Client: What surface of the target does this nanobody cover? The target is a Pseudomonas head-tail adaptor protein: MASSIGTREPESGELDRRITIRLREDLPVDDADLDAVFTQPRHRWAKIRAVGTAVYTDSVQTDDKITHRMWVRLLGGVTTSHEVVAGGKIYRVKRCAPWGAGKRFTLIEVEELGQQQEEGGLYG
The starting binder is: DVQLVESGGGLVQPGGSLRLSCAASGRTLSNFSIGWFRQAPGKAREFVVAIARVRRPGDAVSLEGRFTISRDNAKNTVYLQINSLRPEDTAVYYCASTDDRSKVGLTEPSDFDYWGQGTLVTVSS

Consultant: It covers an exposed strand, the neighboring surface and the C-terminal tail. With each chain numbered sequentially, binder A50, A52 and V54 in CDR2 pair backbone to backbone with target F38, A36 and L34. Binder R53 and R71 form salt bridges with target D35, while CDR3 reaches target R22, F38 and P41. All structures and effects on binding here are computed, so treat them as plausible estimates rather than measurements.

Client: What does mutating the binder from R to N at position 101 do?

Consultant: Predicted binding is essentially unchanged. In CDR3, R101 only grazes the target's tail, so it probably has little to lose. N101 rests on target G121 and binder E108 gains a hydrogen bond to target H43, but the starting design remains the baseline.

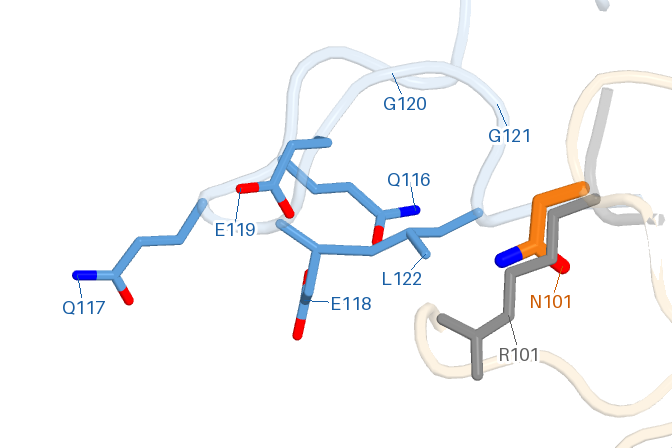
R to N at position 101 beside target Q116 to L122, with the old side chain gray, the new one orange and target residues blue. Each close-up shows one of several predicted models, with close polar atoms joined by dashes; the text follows the consensus of the predictions, so the two can differ.

Client: And A to L at position 50?

Consultant: The calculation strongly disfavors it. A50 pairs with the backbone of target F38, and with leucine no reliable binding arrangement emerges. The larger side chain may crowd the paired strands.

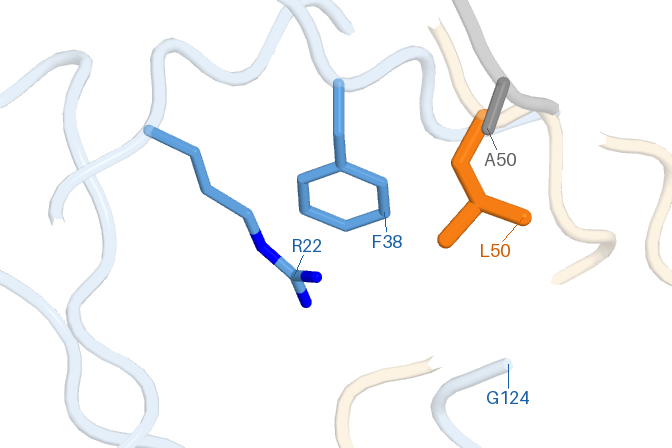
A to L at position 50, near target R22 and F38.

Client: How about R to P at position 101 with L to G at position 106?

Consultant: Computed binding goes down. P101 stays marginal, like the arginine, while G106 gives up leucine's packing on target F38. Binder V104 also loses its hold on target R22, G88 and I90. CDR3 seems to loosen, though either mutation could be responsible.

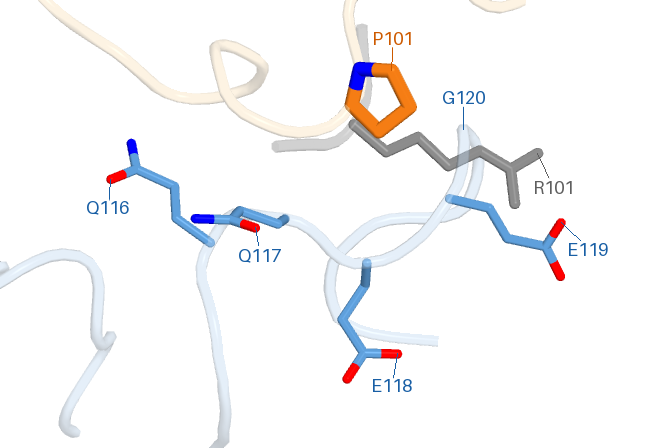
R to P at position 101, alongside target Q116 to G120.

Client: What about A to Y at position 52?

Consultant: This candidate is predicted to bind far worse. A52 pairs with target A36 and touches target L122, whereas tyrosine yields no dependable pose. Its ring may be too large here.

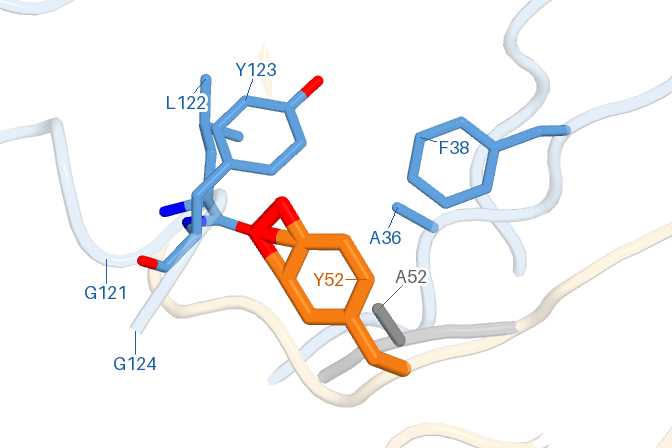
A to Y at position 52, among target A36, F38 and L122.

Client: And I to P at position 51 plus V to P at position 54?

Consultant: Predicted binding is greatly reduced, with no credible complex. I51 normally lies against target D35 and V37, and V54 pairs with target L34. Proline lacks an amide hydrogen and restricts the backbone, so either mutation could disrupt the strand.

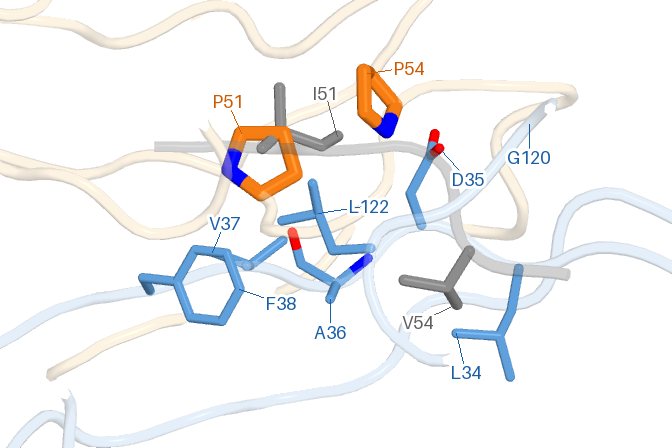
I to P at position 51 and V to P at position 54, laid onto the earlier pose beside target L34 to F38.

Client: Suppose we take A to V at position 50 and I to V at position 51?

Consultant: The pair is disfavored by the calculation. V50 keeps the backbone bond and adds packing on target F38, and V51 retains isoleucine's partners. However, binder L106 loses target F38, perhaps displaced by V50, although the mutations' effects cannot be separated.

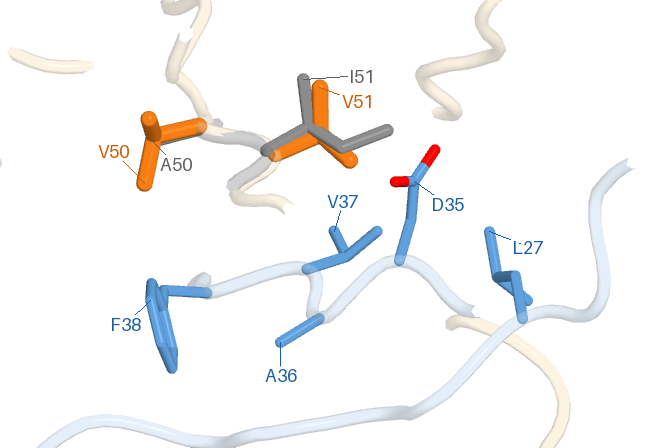
A to V at position 50 and I to V at position 51, along target D35 to F38.

Client: What happens with A to G at position 50?

Consultant: Computed binding drops sharply, and no trustworthy pose remains. Glycine can make alanine's backbone bond to target F38, but its flexibility may make the strand less stable.

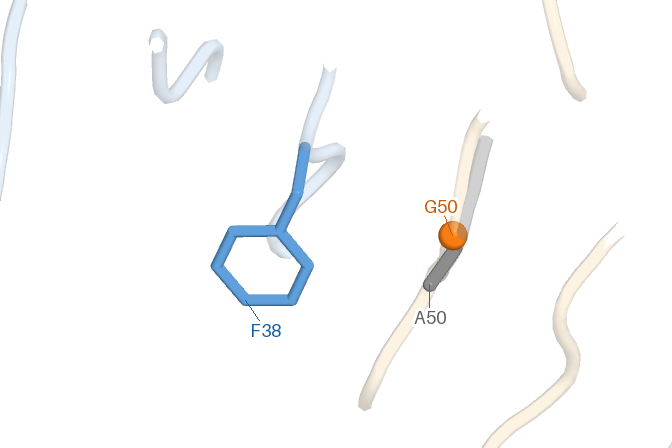
A to G at position 50, opposite target F38.

Client: And P to A at position 57?

Consultant: Predicted binding is improved, making this the baseline. In CDR2, P57 only brushes target L34, and A57 has no lasting contact. Yet binder R56 now packs on target L34 and escapes the like charge of target R92, while binder E108 bonds to target H43. Removing proline plausibly lets the loop settle differently.

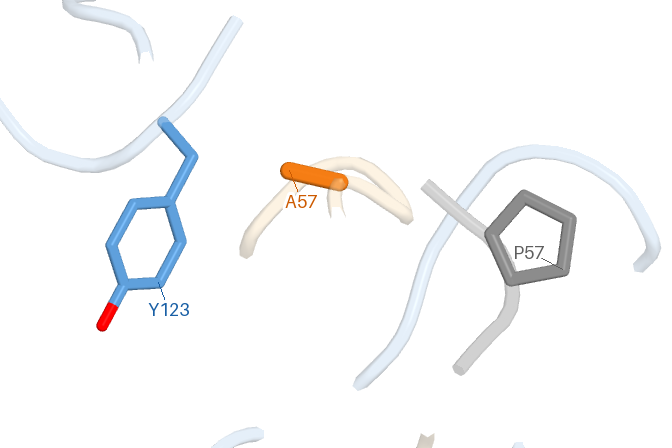
P to A at position 57, with the old binder laid onto the new pose and target Y123 shown.

Client: From there, how does A to I at position 52 fare?

Consultant: It is predicted to bind about equally well, so the baseline stays. I52 preserves the pairing with target A36 and packs on target F38 instead of L122. The site apparently accepts some bulk, though not tyrosine's.

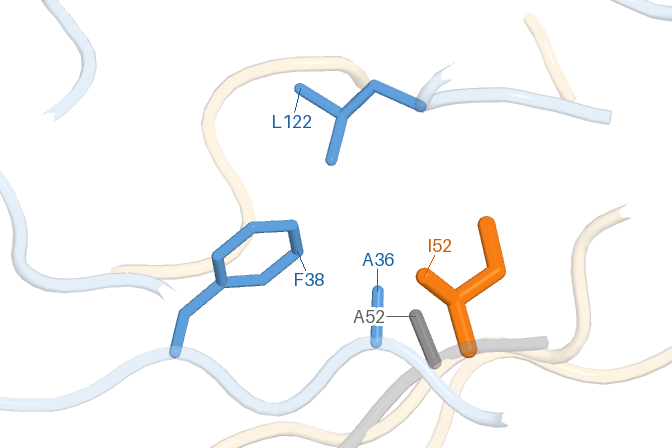
A to I at position 52, near target A36, F38 and L122.

Client: What about A to G at position 50 with R to I at position 56?

Consultant: Predicted binding is reduced. G50 keeps the bond to target F38 here. In the baseline, R56 bonds to the backbone of target D30 and A32, whereas I56 abandons that region for target Q117. That loss may matter, but G50 is already disfavored alone.

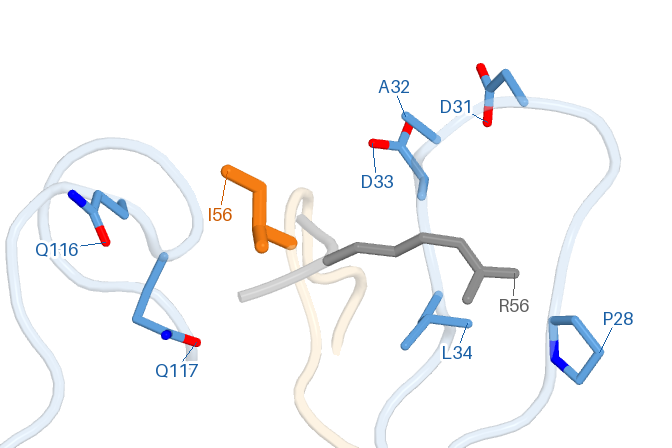
R to I at position 56, with target D31 to L34 and Q117.

Client: And S to T at position 33 with R to K at position 53?

Consultant: This candidate is predicted to bind worse. In CDR1, S33 has no regular partner, and T33 scarcely reaches target L122. K53 still touches target D33 but loses arginine's packing on V29 and salt bridge to D35, the likelier cause. Binder E108 also loses target H43.

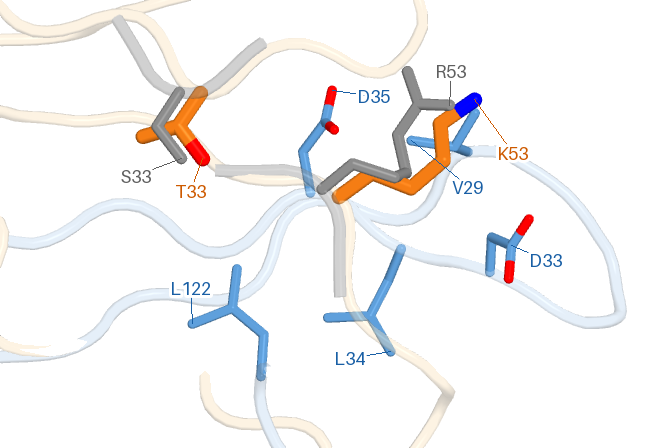
S to T at position 33 and R to K at position 53, with target V29, D33, D35 and L122.

Client: How about D to E at position 59?

Consultant: The calculation favors it, and it becomes the baseline. In CDR2, D59 skims target D26 and R92, and the longer E59 skims only D26. These faint contacts do not explain the gain.

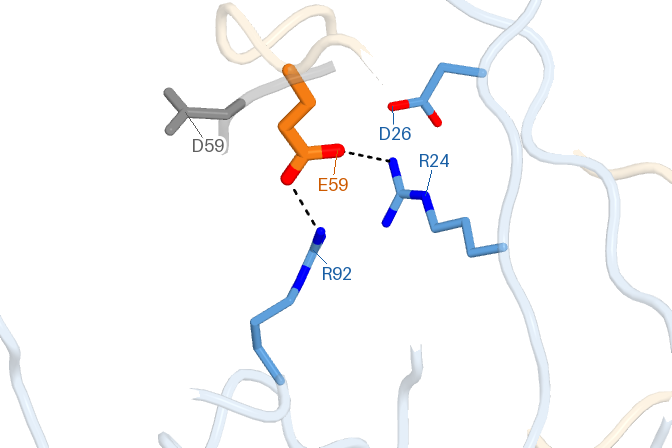
D to E at position 59, near target R24, D26 and R92.

Client: And R to N at position 55 with R to Q at position 101?

Consultant: Computed binding goes down steeply. N55 replaces arginine's glancing contacts with a hydrogen bond to target G120, while Q101 loses the packing on target G121. Binder R56 also lets go of target D30 and A32, which may outweigh the new bond and a regained salt bridge from binder R53 to target D33.

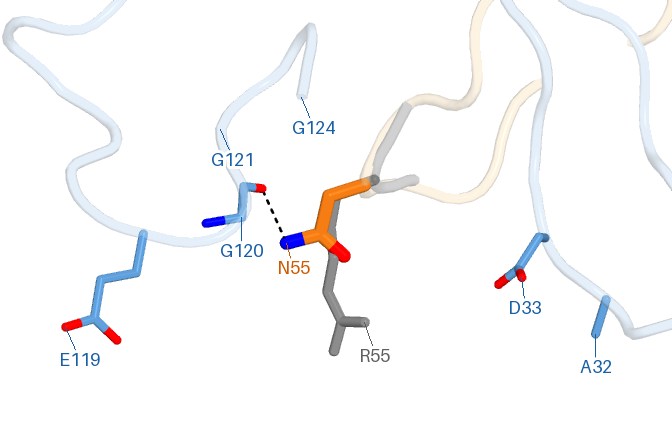
R to N at position 55, near target A32, D33 and G120.

Client: What about R to P at position 55 with P to E at position 109?

Consultant: This pair is predicted to bind better and joins the baseline. P55 packs on target Y123, where arginine had only fleeting contacts, and position 109 in CDR3 stays off the target either way. Binder R101 and L106 now engage target L122. Proline may steady the CDR2 turn, but neither mutation can claim the credit alone.

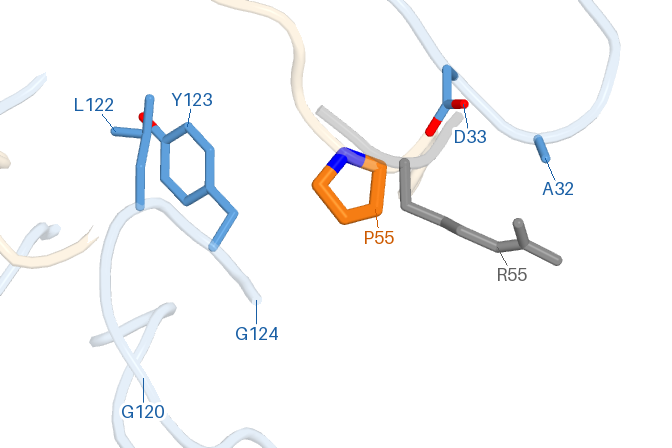
R to P at position 55, near target L122 and Y123.

Client: And A to L at position 50 with R to F at position 56?

Consultant: The calculation strongly disfavors this candidate. L50 keeps its backbone bond and packs on target F38, while F56 retains target A32 and L34 but loses D31 and D33. The binder shifts, parting its F47 from target F38, R101 from target L122 and V104 from its bond to target R22. Crowding by L50 would fit its earlier result, though F56 may contribute.

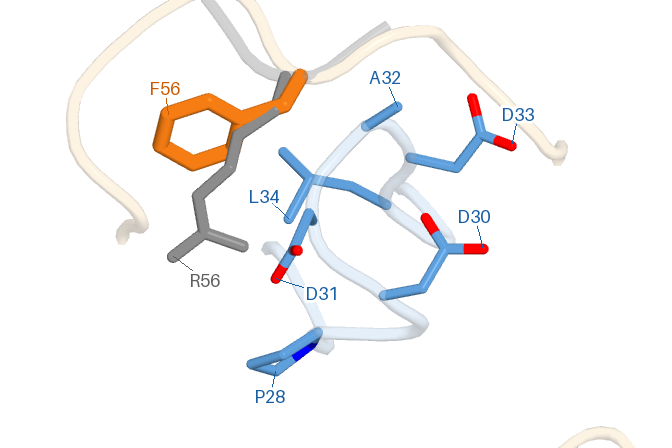
R to F at position 56, beside target D30 to L34.

Client: What does R to L at position 53 do?

Consultant: Predicted binding is greatly reduced. Leucine keeps the packing on target V29 and D33 but cannot form the salt bridge to D35, and binder R101 loses its bond to target L122. Together with the lysine candidate, this suggests that arginine's reach and charged tip both matter.

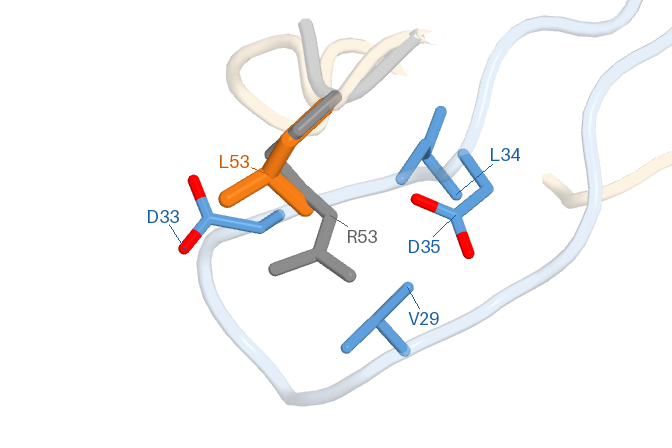
R to L at position 53, facing target V29, D33 and D35.

Client: And P to W at position 55?

Consultant: It is predicted to bind much worse. W55 lies on target G121 instead of Y123, and binder R56 loses target D31 and A32. As with asparagine here, the neighbor is disturbed, suggesting that this position shapes the loop.

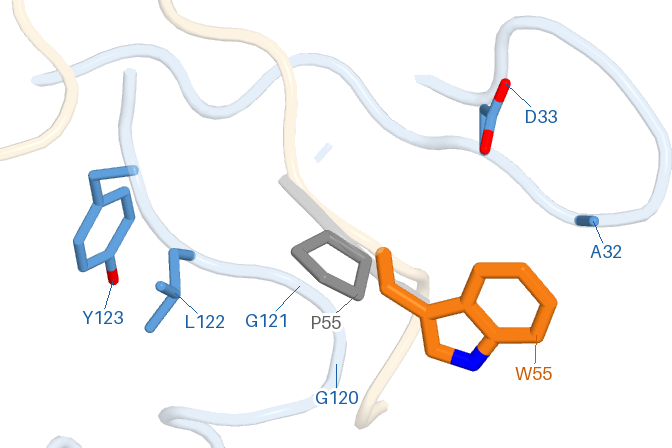
P to W at position 55, near target A32, G121 and Y123.

Client: Which design comes out best overall?

Consultant: The one carrying P to A at position 57, D to E at position 59, R to P at position 55 and P to E at position 109. It is predicted to bind far better than the start, with moderate confidence in its interface. Its sequence is: DVQLVESGGGLVQPGGSLRLSCAASGRTLSNFSIGWFRQAPGKAREFVVAIARVPRAGEAVSLEGRFTISRDNAKNTVYLQINSLRPEDTAVYYCASTDDRSKVGLTEESDFDYWGQGTLVTVSS

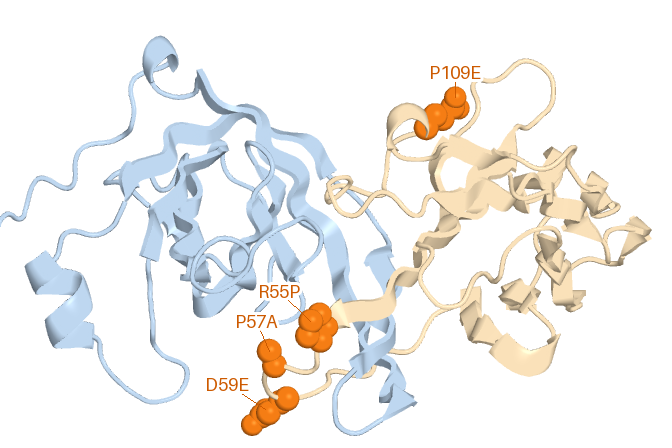
The final complex, with the target pale blue, the binder pale orange and the mutated side chains as orange spheres.

Client: So what does this target want from a binder?

Consultant: The predictions favor a strand paired with target L34, A36 and F38 through binder positions 54, 52 and 50. They prefer alanine at 50, accept alanine or isoleucine at 52, and retain hydrophobic I51 and V54. Arginine suits 53, facing the acidic target D35. The favored turn has proline at 55, arginine at 56 against target D31 to L34, and alanine at 57, with glutamate at 59 for unclear reasons. Binder F47, V104 and L106 supply hydrophobic packing around target F38, I90 and L122.

The calculations argue against glycine or larger residues at 50, tyrosine at 52, paired prolines at 51 and 54, leucine at 53 and tryptophan at 55. Candidates that pull binder R56 off target A32, or L106 off target F38, are also disfavored.